# Tuning an antibody against an HdeA/HdeB family protein

A lone tryptophan sits on a strand of this target, an HdeA/HdeB family protein from Hyphomicrobiales. Around it lies a site made of strands, loops and helices, mixing hydrophobic side chains with charged ones. The binder is an antibody Fv, numbered sequentially along each chain. Nothing here is measured in a lab: the structures are predicted, and every effect is judged by computation.

Target sequence: MKQLVLTAAIVLATSTTLMAQGRPDSLMMTCAQAAGLVRSSGAAVVGTGPRLYDRYVSTKAYCTPMQYIDPAWVATRDVQACNIGYLCKEQTLEFNR

Starting design: VH: EVQLQESGPSLVKPSQTLSLTCSVTGDSITSNAWSWIRKFPGNKLEYMGYISGGGRTYYHPSLKSRISITRDTSKNQYYLQLNSVTTEDTATYYCARFDTDYWGQGTSVTVSS VL: DIVLTQSPATLSVTPGDSVSLSCRASQSVSDFLHWYQQKSHESPRLLIKYASESVSGIPSRFSGSGSGTDFTLSINSVETEDFGMYFCQQDYYPTRTFGGGTKLEIK

Here is the predicted structure of the unmutated complex.
């Protein structure tokens, strides 16, 4: 009976950890992990500091047709300027032209 | 299919500015980032820098004082300017997409009196 | 800066041989290492990305392995069109660097 109760507690703790996990934080990851997440997912929302986050993409295919991509560089645990992937950027529009 | 082609002079005098053009077809230069890379005699490759789809630039630290990468989105072209060249800038110059999956054919540039 | 040391500098082989080319990084670059082929009078061509990922349009006789500091490009059954220069390149750190290259030549 003790072993069954311990097993149930471990499962609940594991489930709670998964449910409580927010967006990935680049400062808690290596560059390999952060860029790998974007590369494997195609697109990922990644935190880059307290209340700082962006959506990073692996290719332009994960942007809207009107958007452009720029290489994105973020701080990670091991590298200050990790090439994590791309940001989708809005073009600067000359409205009424 | 994406294609890149370098153009510009094959001979430049020392202390002058080297200016090269990369013409891109099959992709919009605002859809990706675009690089300049050079190969010295003796097969040494050097990554020079890039211009992003939004127009931001990165330059190799050793070139930062003399390099400029610019673009003309209406022509779908981007450009290299390298100021104050010496004979050590003699190389084959390539344009390439940022991920280096597409390269131009290269253009040979000699810096000589 | 990350130094990539390729060995051997020259590799002389007969078509049909299988070969391995080495790239060693001065510090870990994880799997952020890419392989290029450059034949005479041609531009570089991407062969392998991220140490071992295949590239569309590249013959399956090319494969890559390794991570961290030690990387290998393998060519099973070298063909006559495979002779030329081979370069490794890392982009784990902000300044991209290339290896010095290995020349693959006919014996």
């Amino acid at each position: 009976m003790k072993q069954l109760v311990l097993t149930a507690a471990i499962v609940l703790a594991t489930s709670t950890t998964l449910m409580a996990q927010g967006r990935p934080d680049s400062l808690m990851m290596t560059c390999a992990q952060a860029a790998g997440l974007v590369r494997s997912s195609g697109a990922a929302v990644v935190g880059t500091g307290p209340r700082l986050y962006d959506r990073y993409v692996s290719t332009k295919a994960y942007c809207t047709p009107m958007q452009y991509i720029d290489p994105a560089w973020v701080a990670t645990r091991d590298v200050q300027a990790c090439n994590i992937g791309y940001l989708c950027k809005e073009q600067t529009l000359e409205f009424n032209r | 299919e994406v294609q890149l082609q370098e153009s510009g002079p094959s001979l430049v005098k020392p202390s002058q500015t080297l200016s090269l053009t990369c013409s891109v077809t099959g992709d919009s230069i605002t859809s990706n980032a675009w690089s300049w890379i050079r190969k010295f005699p003796g097969n040494k490759l050097e990554y020079m820098g890039y211009i992003s789809g939004g127009g931001r630039t990165y330059y190799h630290p050793s070139l930062k004082s003399r390099i400029s990468i610019t673009r003309d989105t209406s022509k779908n072209q981007y450009y290299l300017q390298l100021n104050s060249v010496t004979t050590e800038d003699t190389a084959t110059y390539y344009c390439a997409r940022f991920d280096t999956d597409y390269w131009g054919q290269g253009t040979s540039v000699t810096v000589s009196s | 800066d990350i130094v990539l040391t390729q060995s051997p500098a020259t590799l002389s082989v007969t078509p049909g041989d299988s070969v391995s080319l080495s790239c060693r990084a001065s510090q870990s670059v994880s799997d952020f290492l890419h392989w290029y082929q450059q034949k005479s009078h041609e531009s570089p061509r991407l062969l392998i990305k991220y140490a071992s990922e295949s590239v569309s349009g590249i013959p399956s006789r090319f494969s890559g392995s390794g991570s961290g500091t030690d990387f290998t490009l393998s060519i099973n059954s070298v063909e006559t069109e495979d002779f030329g220069m081979y370069f490794c390149q890392q982009d784990y750190y902000p300044t991209r660097t290339f290896g010095g290259g290995t020349k693959l030549e006919i014996k």

The tryptophan is the target's W73. At the start, the heavy chain covers it along with the target's I69, D70, P71 and Y86. The light chain meets the target's helical residues C31, A32, A35 and R39, and the loop holding V79 and A81. Each trial mutates the best design so far, called the reference, and is compared with it.

1. What does heavy-chain F98→T do? Predicted affinity falls. In the reference, this CDR-H3 phenylalanine rests against the target's P71 and Y86, and with threonine the model cannot place the antibody with confidence. Aromatic rings stack well against proline and tyrosine, so a short, polar side chain probably leaves that surface poorly covered. F98 stays.

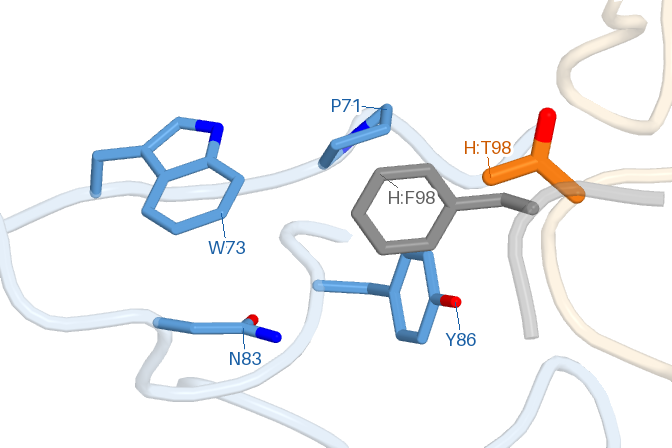
Heavy-chain F98→T, with the old side chain in gray, the new one in orange and the target's P71, W73, N83 and Y86 in blue. The close-ups each come from a single predicted structure, whose polar contacts are dashed; some don't hold up in repeat predictions, and the text doesn't count them.

2. How does heavy-chain N32→Y fare in CDR-H1? It scores about level with the reference. Asparagine touches the target's I69, while tyrosine keeps that contact and also reaches K60. There seems to be room for a ring, but the extra reach brings no clear benefit, and the mutation is dropped.

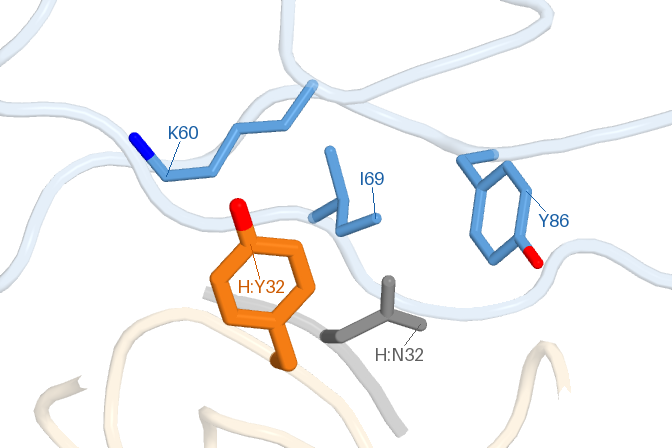
Heavy-chain N32→Y with the target's K60, I69 and Y86.

3. What happens with heavy-chain S52→D and light-chain S30→T together? Predicted affinity falls sharply, and no reliable binding arrangement emerges. Heavy-chain S52, in CDR-H2, hydrogen-bonds to the target's D70 in the reference, whereas light-chain S30 only grazes the target's A32. Putting one negative charge beside another is the likelier problem, though the pair cannot be separated. Neither is kept.

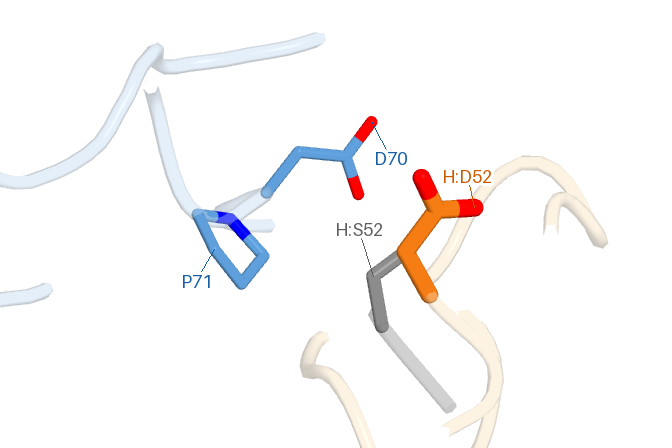
Heavy-chain S52→D with the target's D70 and P71.

4. What about light-chain Y50→R with Y93→P? The pair scores far below the reference, leaving the complex too uncertain to read. The original tyrosines lie against the target's R39 and V79, respectively. Arginine at 50 would face another positive charge, and proline at 93 could distort the CDR-L3 backbone. Either might be responsible, and both are discarded.

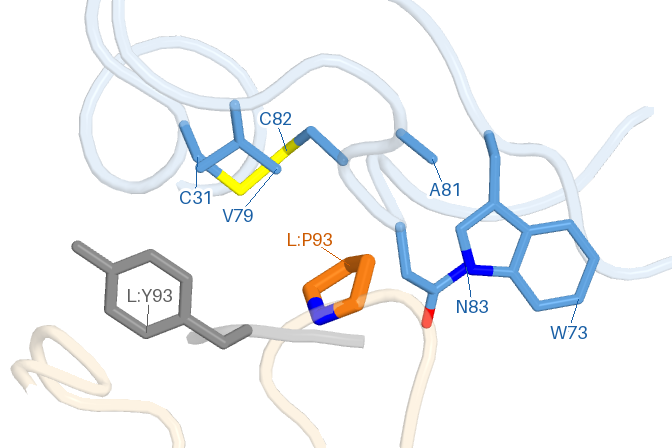
Light-chain Y93→P with the target's C31, W73, V79, A81, C82 and N83.

5. What does light-chain Y93→D do on its own? It is predicted to strengthen binding. The tyrosine's contact with the target's V79 goes, and aspartate only brushes W73 and A81, which hardly explains the gain.

The answer may lie in shifts elsewhere. Heavy-chain F98 now meets the target's W73, while light-chain F32 and the backbone of light-chain D91 engage its N83. In exchange, heavy-chain G53 and G54 lose their backbone hydrogen bonds to the target's D70, and light-chain E53 loses its salt bridge to R39. This design becomes the reference.

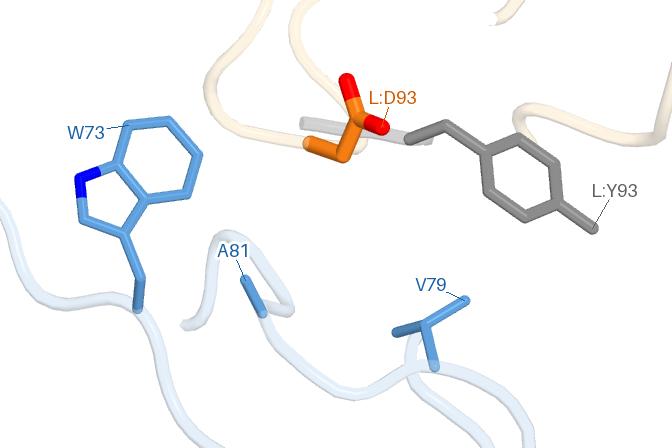
Light-chain Y93→D with the target's W73, V79 and A81.

6. How do heavy-chain T30→N and S52→M affect the interface? Predicted affinity falls steeply. Position 30 remains at the fringe, near the target's Y68 and Q91. Methionine at 52 trades serine's hydrogen bond to the target's D70 for packing against D70 and P71. Meanwhile, heavy-chain Y50 comes away from the target's P71 and heavy-chain F98 from W73. A bulky residue at 52 may crowd its neighbours, although it is not tested alone. The reference stands.

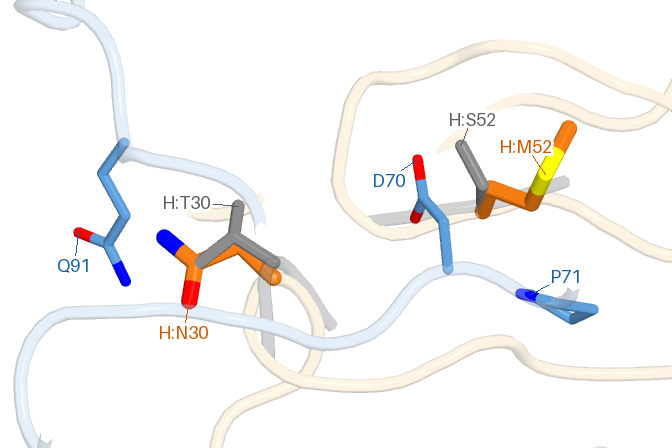
Heavy-chain S52→M and T30→N with the target's D70, P71 and Q91.

7. What follows from light-chain F32→N in CDR-L1? It is predicted to weaken binding greatly. Phenylalanine sits against the target's A35 and N83, spanning helix and strand, but asparagine makes only glancing contact with C31 and N83. Light-chain E53 regains its salt bridge to the target's R39 without rescuing the design. The ring appears to fill a space that a small amide cannot, so F32 stays.

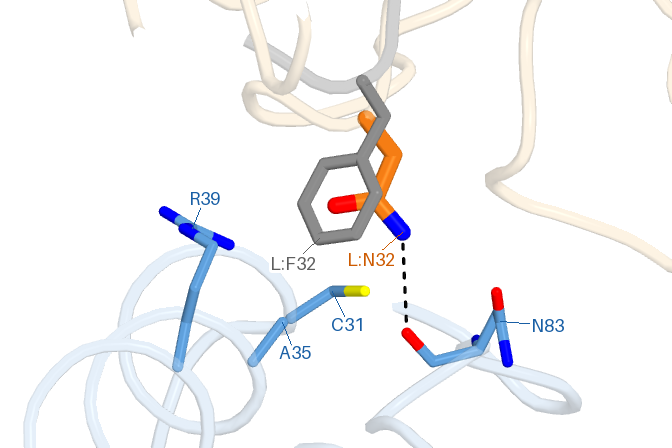
Light-chain F32→N with the target's C31, A35, R39 and N83.

8. What does light-chain Y92→H change? Predicted affinity holds about steady. Histidine keeps the packing against the target's C31 and V79 and the backbone hydrogen bond with N83, but gives up tyrosine's hydrogen bond to D78. That bond therefore looks dispensable. With no clear gain, the reference is unchanged.

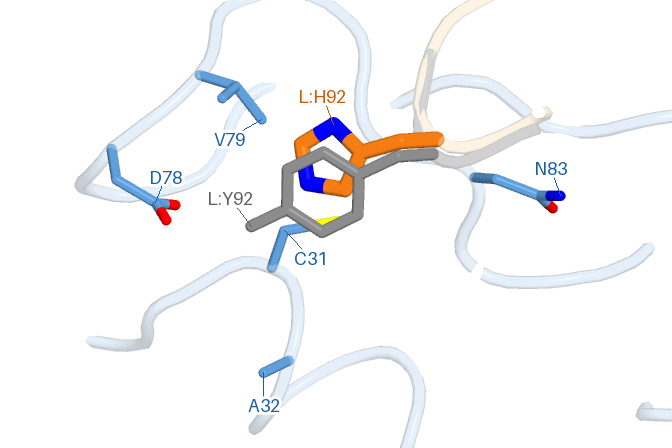
Light-chain Y92→H with the target's C31, A32, D78, V79 and N83.

9. What comes of combining heavy-chain S31→Q and F98→Y with light-chain D93→Y? Predicted affinity rises. Serine at 31 only skims the target, whereas the longer glutamine lies along the target's K60, hydrogen-bonds to it, and pairs backbone to backbone with I69. Tyrosine at 98 holds the target's P71 and Y86 but not W73, and the restored light-chain Y93 returns to V79.

Light-chain E53 also recovers its salt bridge to the target's R39, while heavy-chain Y50 loses its hydrogen bond to W73. Glutamine's new contacts are an appealing explanation, but the credit belongs to the trio. All three enter the reference, undoing the mutation from trial 5.

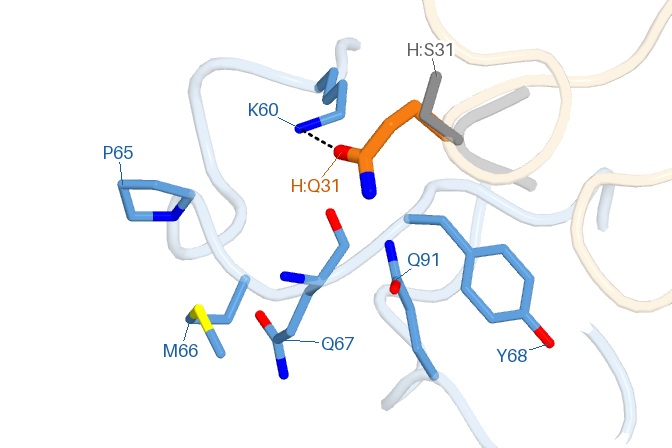
Heavy-chain S31→Q with the target's K60, P65, M66, Q67, Y68 and Q91.

10. How does heavy-chain G54→I play out in CDR-H2? It scores below the reference. Glycine scarcely reaches the target, while isoleucine presses against its D70 and K89. Heavy-chain Y98 gains a hydrogen bond to the target's W73, but heavy-chain Q31 loses its backbone pairing with I69. The loop may need glycine's flexibility or small size more than it needs added contact. G54 stays.

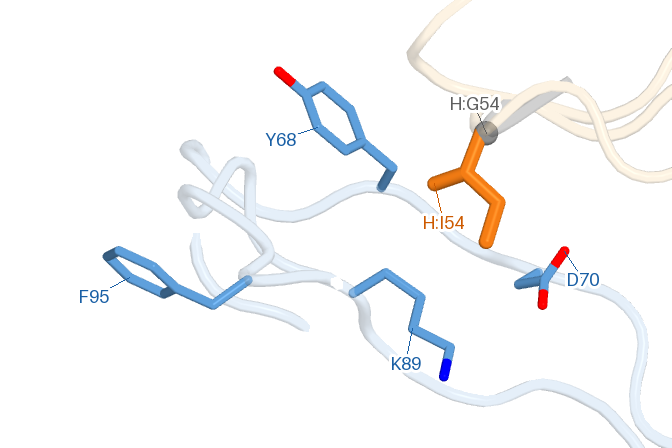
Heavy-chain G54→I with the target's Y68, D70, K89 and F95.

11. What do heavy-chain N32→W and light-chain Y92→M do together? They are predicted to strengthen binding. Tryptophan keeps asparagine's contact with the target's I69 and extends to K60, whose long side chain suits a broad ring. Methionine stays against the target's C31, and a backbone hydrogen bond with N83 replaces tyrosine's bond to the A32 backbone. Light-chain E53 again loses its salt bridge.

Tyrosine reached the same target residues from heavy-chain position 32 in trial 2 without a gain, so touching K60 is not a full explanation. Neither mutation is isolated, and both join the reference.

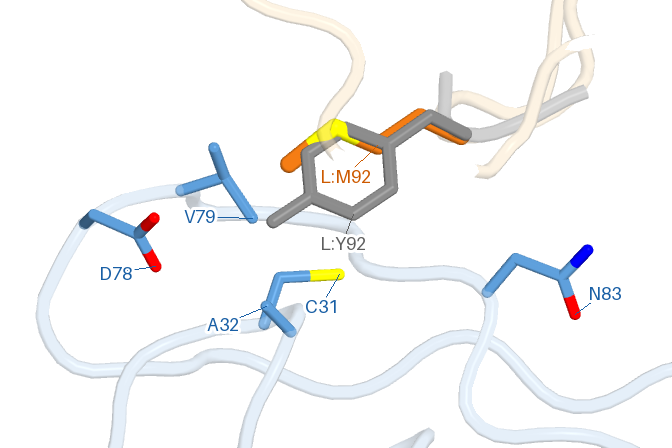
Light-chain Y92→M with the target's C31, A32, D78, V79 and N83.

12. What is the effect of heavy-chain S52→N with light-chain D91→I and Y93→N? Predicted affinity falls. S52 now sits only loosely by the target's Y68 and D70, and asparagine contacts both and hydrogen-bonds to D70. Isoleucine at 91 preserves the backbone bond to the target's N83, but asparagine at 93 lets go of V79. Heavy-chain R56 also loses its hydrogen bond to the target's P71 backbone. Since losing V79 was compatible with a gain in trial 5, the contacts point to no single cause. None of the three is kept.

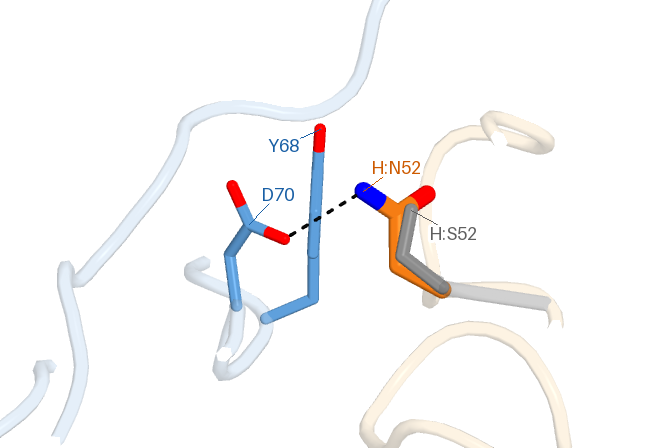
Heavy-chain S52→N with the target's Y68 and D70.

13. How about heavy-chain S52→I with light-chain D91→K? This pair scores far below the reference. Isoleucine fits more closely than serine against the target's Y68 and D70, lysine retains the backbone bond to N83, and heavy-chain D99 gains a hydrogen bond to Y86. These contacts do not explain the drop. Crowding at 52 and the charge reversal at 91 are both plausible causes, and the pair is set aside.

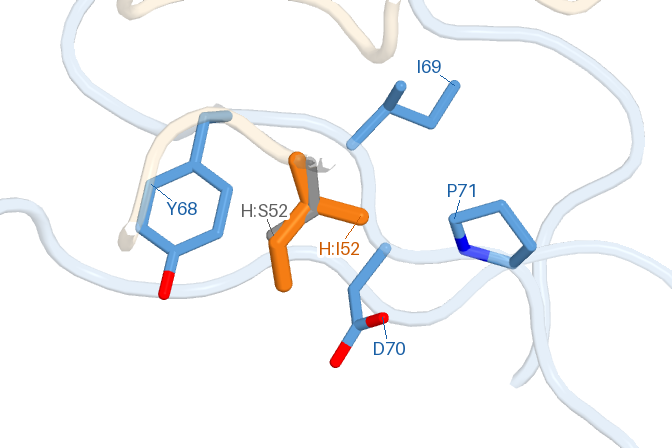
Heavy-chain S52→I with the target's Y68, I69, D70 and P71.

14. What do light-chain Y50→E, Y93→R and P94→V add up to? They are predicted to weaken binding. Glutamate adds a salt bridge to the target's R39, where tyrosine only packed, and arginine takes over the contact with V79. Valine keeps proline's contacts with the target's W73 and A81 and adds a backbone hydrogen bond to A81. Against this, heavy-chain R56 loses its bond to the target's P71. Losing two aromatic rings and proline's rigidity may outweigh the new bonds. The reference is retained.

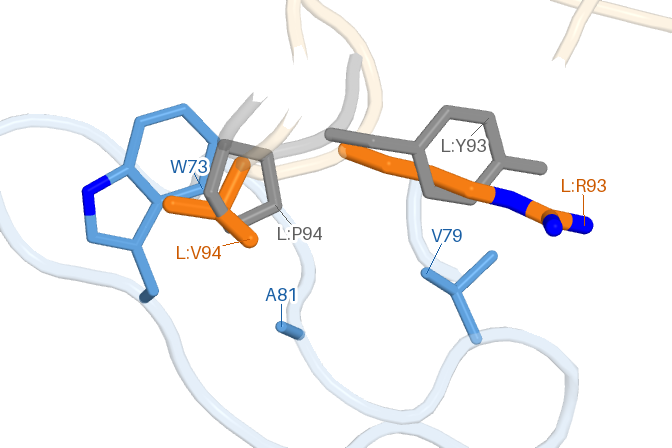
Light-chain P94→V and Y93→R with the target's W73, V79 and A81.

15. What happens when heavy-chain Q31→S accompanies light-chain M92→R and R96→L? Predicted affinity falls a long way. Serine keeps the backbone pairing with the target's I69 and still touches K60, but loses the hydrogen bond to it. Arginine at 92 preserves methionine's contacts and adds a salt bridge to the target's D78. Leucine at 96 reaches the target's W73, where arginine had no lasting contact. Heavy-chain R56 again loses its bond to the target's P71. The lost bonds may matter, but the blame cannot be divided, and all three mutations are dropped.

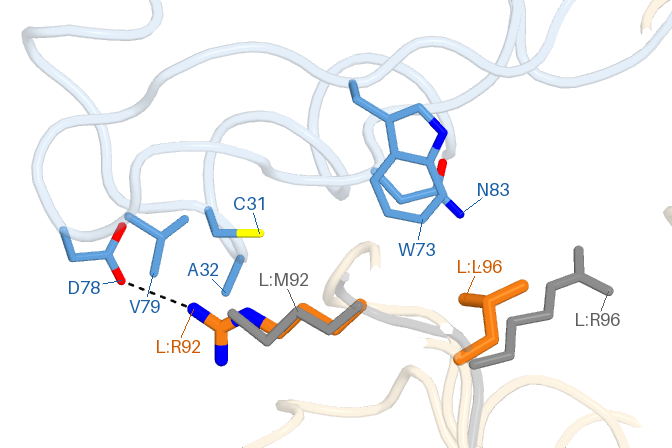
Light-chain M92→R and R96→L with the target's C31, A32, W73, D78, V79 and N83.

16. What does heavy-chain G54→T do? It scores below the reference. Threonine settles against the target's Y68, which glycine only grazes. As with isoleucine, more contact comes with a poorer prediction. Both side chains branch close to the backbone and may restrict a loop shape that glycine allows, so glycine remains.

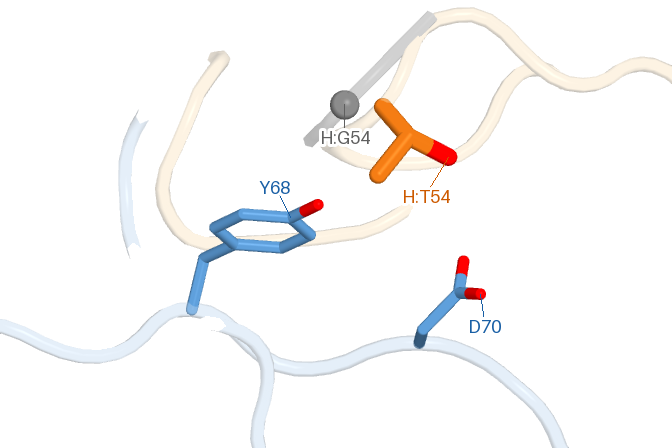
Heavy-chain G54→T with the target's Y68 and D70.

17. How does heavy-chain G54→R fare alongside light-chain F32→V? The combination is predicted to weaken binding severely. Arginine lies against the target's Y68, more closely than glycine. Valine gives up phenylalanine's contacts with the target's C31, A35 and N83, and only brushes R39. Both positions have already suffered from single mutations, so each probably contributes. Neither mutation is kept.

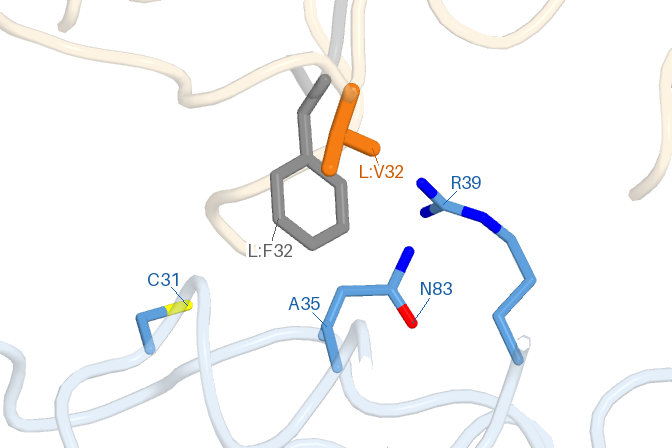
Light-chain F32→V with the target's C31, A35, R39 and N83.

18. What results from heavy-chain G53→R with Y98→H? Predicted affinity falls sharply, and the model finds no dependable placement for the antibody. In the reference, G53 just reaches the target's Y68, while Y98 lies against P71, W73 and Y86. Arginine may be too large for CDR-H2, and histidine too small and polar for that patch, but the trial cannot tell these apart. Both are dropped.

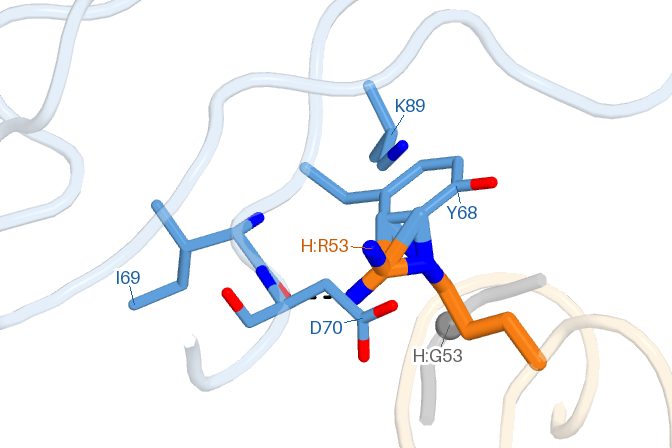
Heavy-chain G53→R with the target's Y68, I69, D70 and K89.

The best design is the one from trial 11, carrying heavy-chain S31→Q, N32→W and F98→Y and light-chain Y92→M. It scores far above the starting design, and its interface is predicted with confidence.

Final design: VH: EVQLQESGPSLVKPSQTLSLTCSVTGDSITQWAWSWIRKFPGNKLEYMGYISGGGRTYYHPSLKSRISITRDTSKNQYYLQLNSVTTEDTATYYCARYDTDYWGQGTSVTVSS VL: DIVLTQSPATLSVTPGDSVSLSCRASQSVSDFLHWYQQKSHESPRLLIKYASESVSGIPSRFSGSGSGTDFTLSINSVETEDFGMYFCQQDMYPTRTFGGGTKLEIK

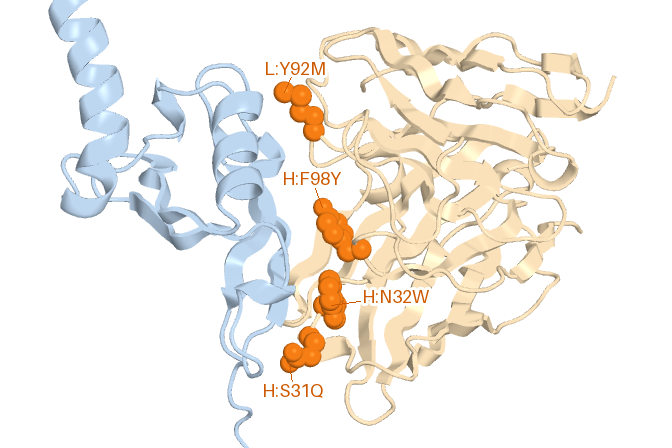
The final complex, with the target in pale blue, the binder in pale orange and the side chains that differ from the start as orange spheres.

So what does this target want? The predictions favor aromatic side chains at two anchors: phenylalanine or tyrosine at heavy-chain 98, over the target's P71, W73 and Y86, and phenylalanine at light-chain 32, against its C31, A35 and N83. They also favor heavy-chain Q31 and W32 along the target's K60 and I69, and light-chain M92 by its C31, although these gains all come from combined mutations. Light-chain 92 also accepts tyrosine or histidine, and light-chain 93 can be tyrosine or aspartate depending on its context.

The final model retains salt bridges from heavy-chain R56 to the target's D70 and from light-chain D31 to its R39, along with heavy-chain A33 and Y50 against its P71. None of these is tested by mutation. Light-chain Y50 against the target's R39 and light-chain P94 against its W73 and A81 are replaced only in combinations that score lower.

Near the target's Y68 and D70, the predictions favor a compact CDR-H2, most clearly glycine at heavy-chain 54 and, on evidence from combinations, S52 and G53. They argue against adding bulk there, shrinking the aromatic anchors or, more tentatively, placing like charges opposite the target's D70 and R39. An extra hydrogen bond or salt bridge is not enough reason to expect a better design.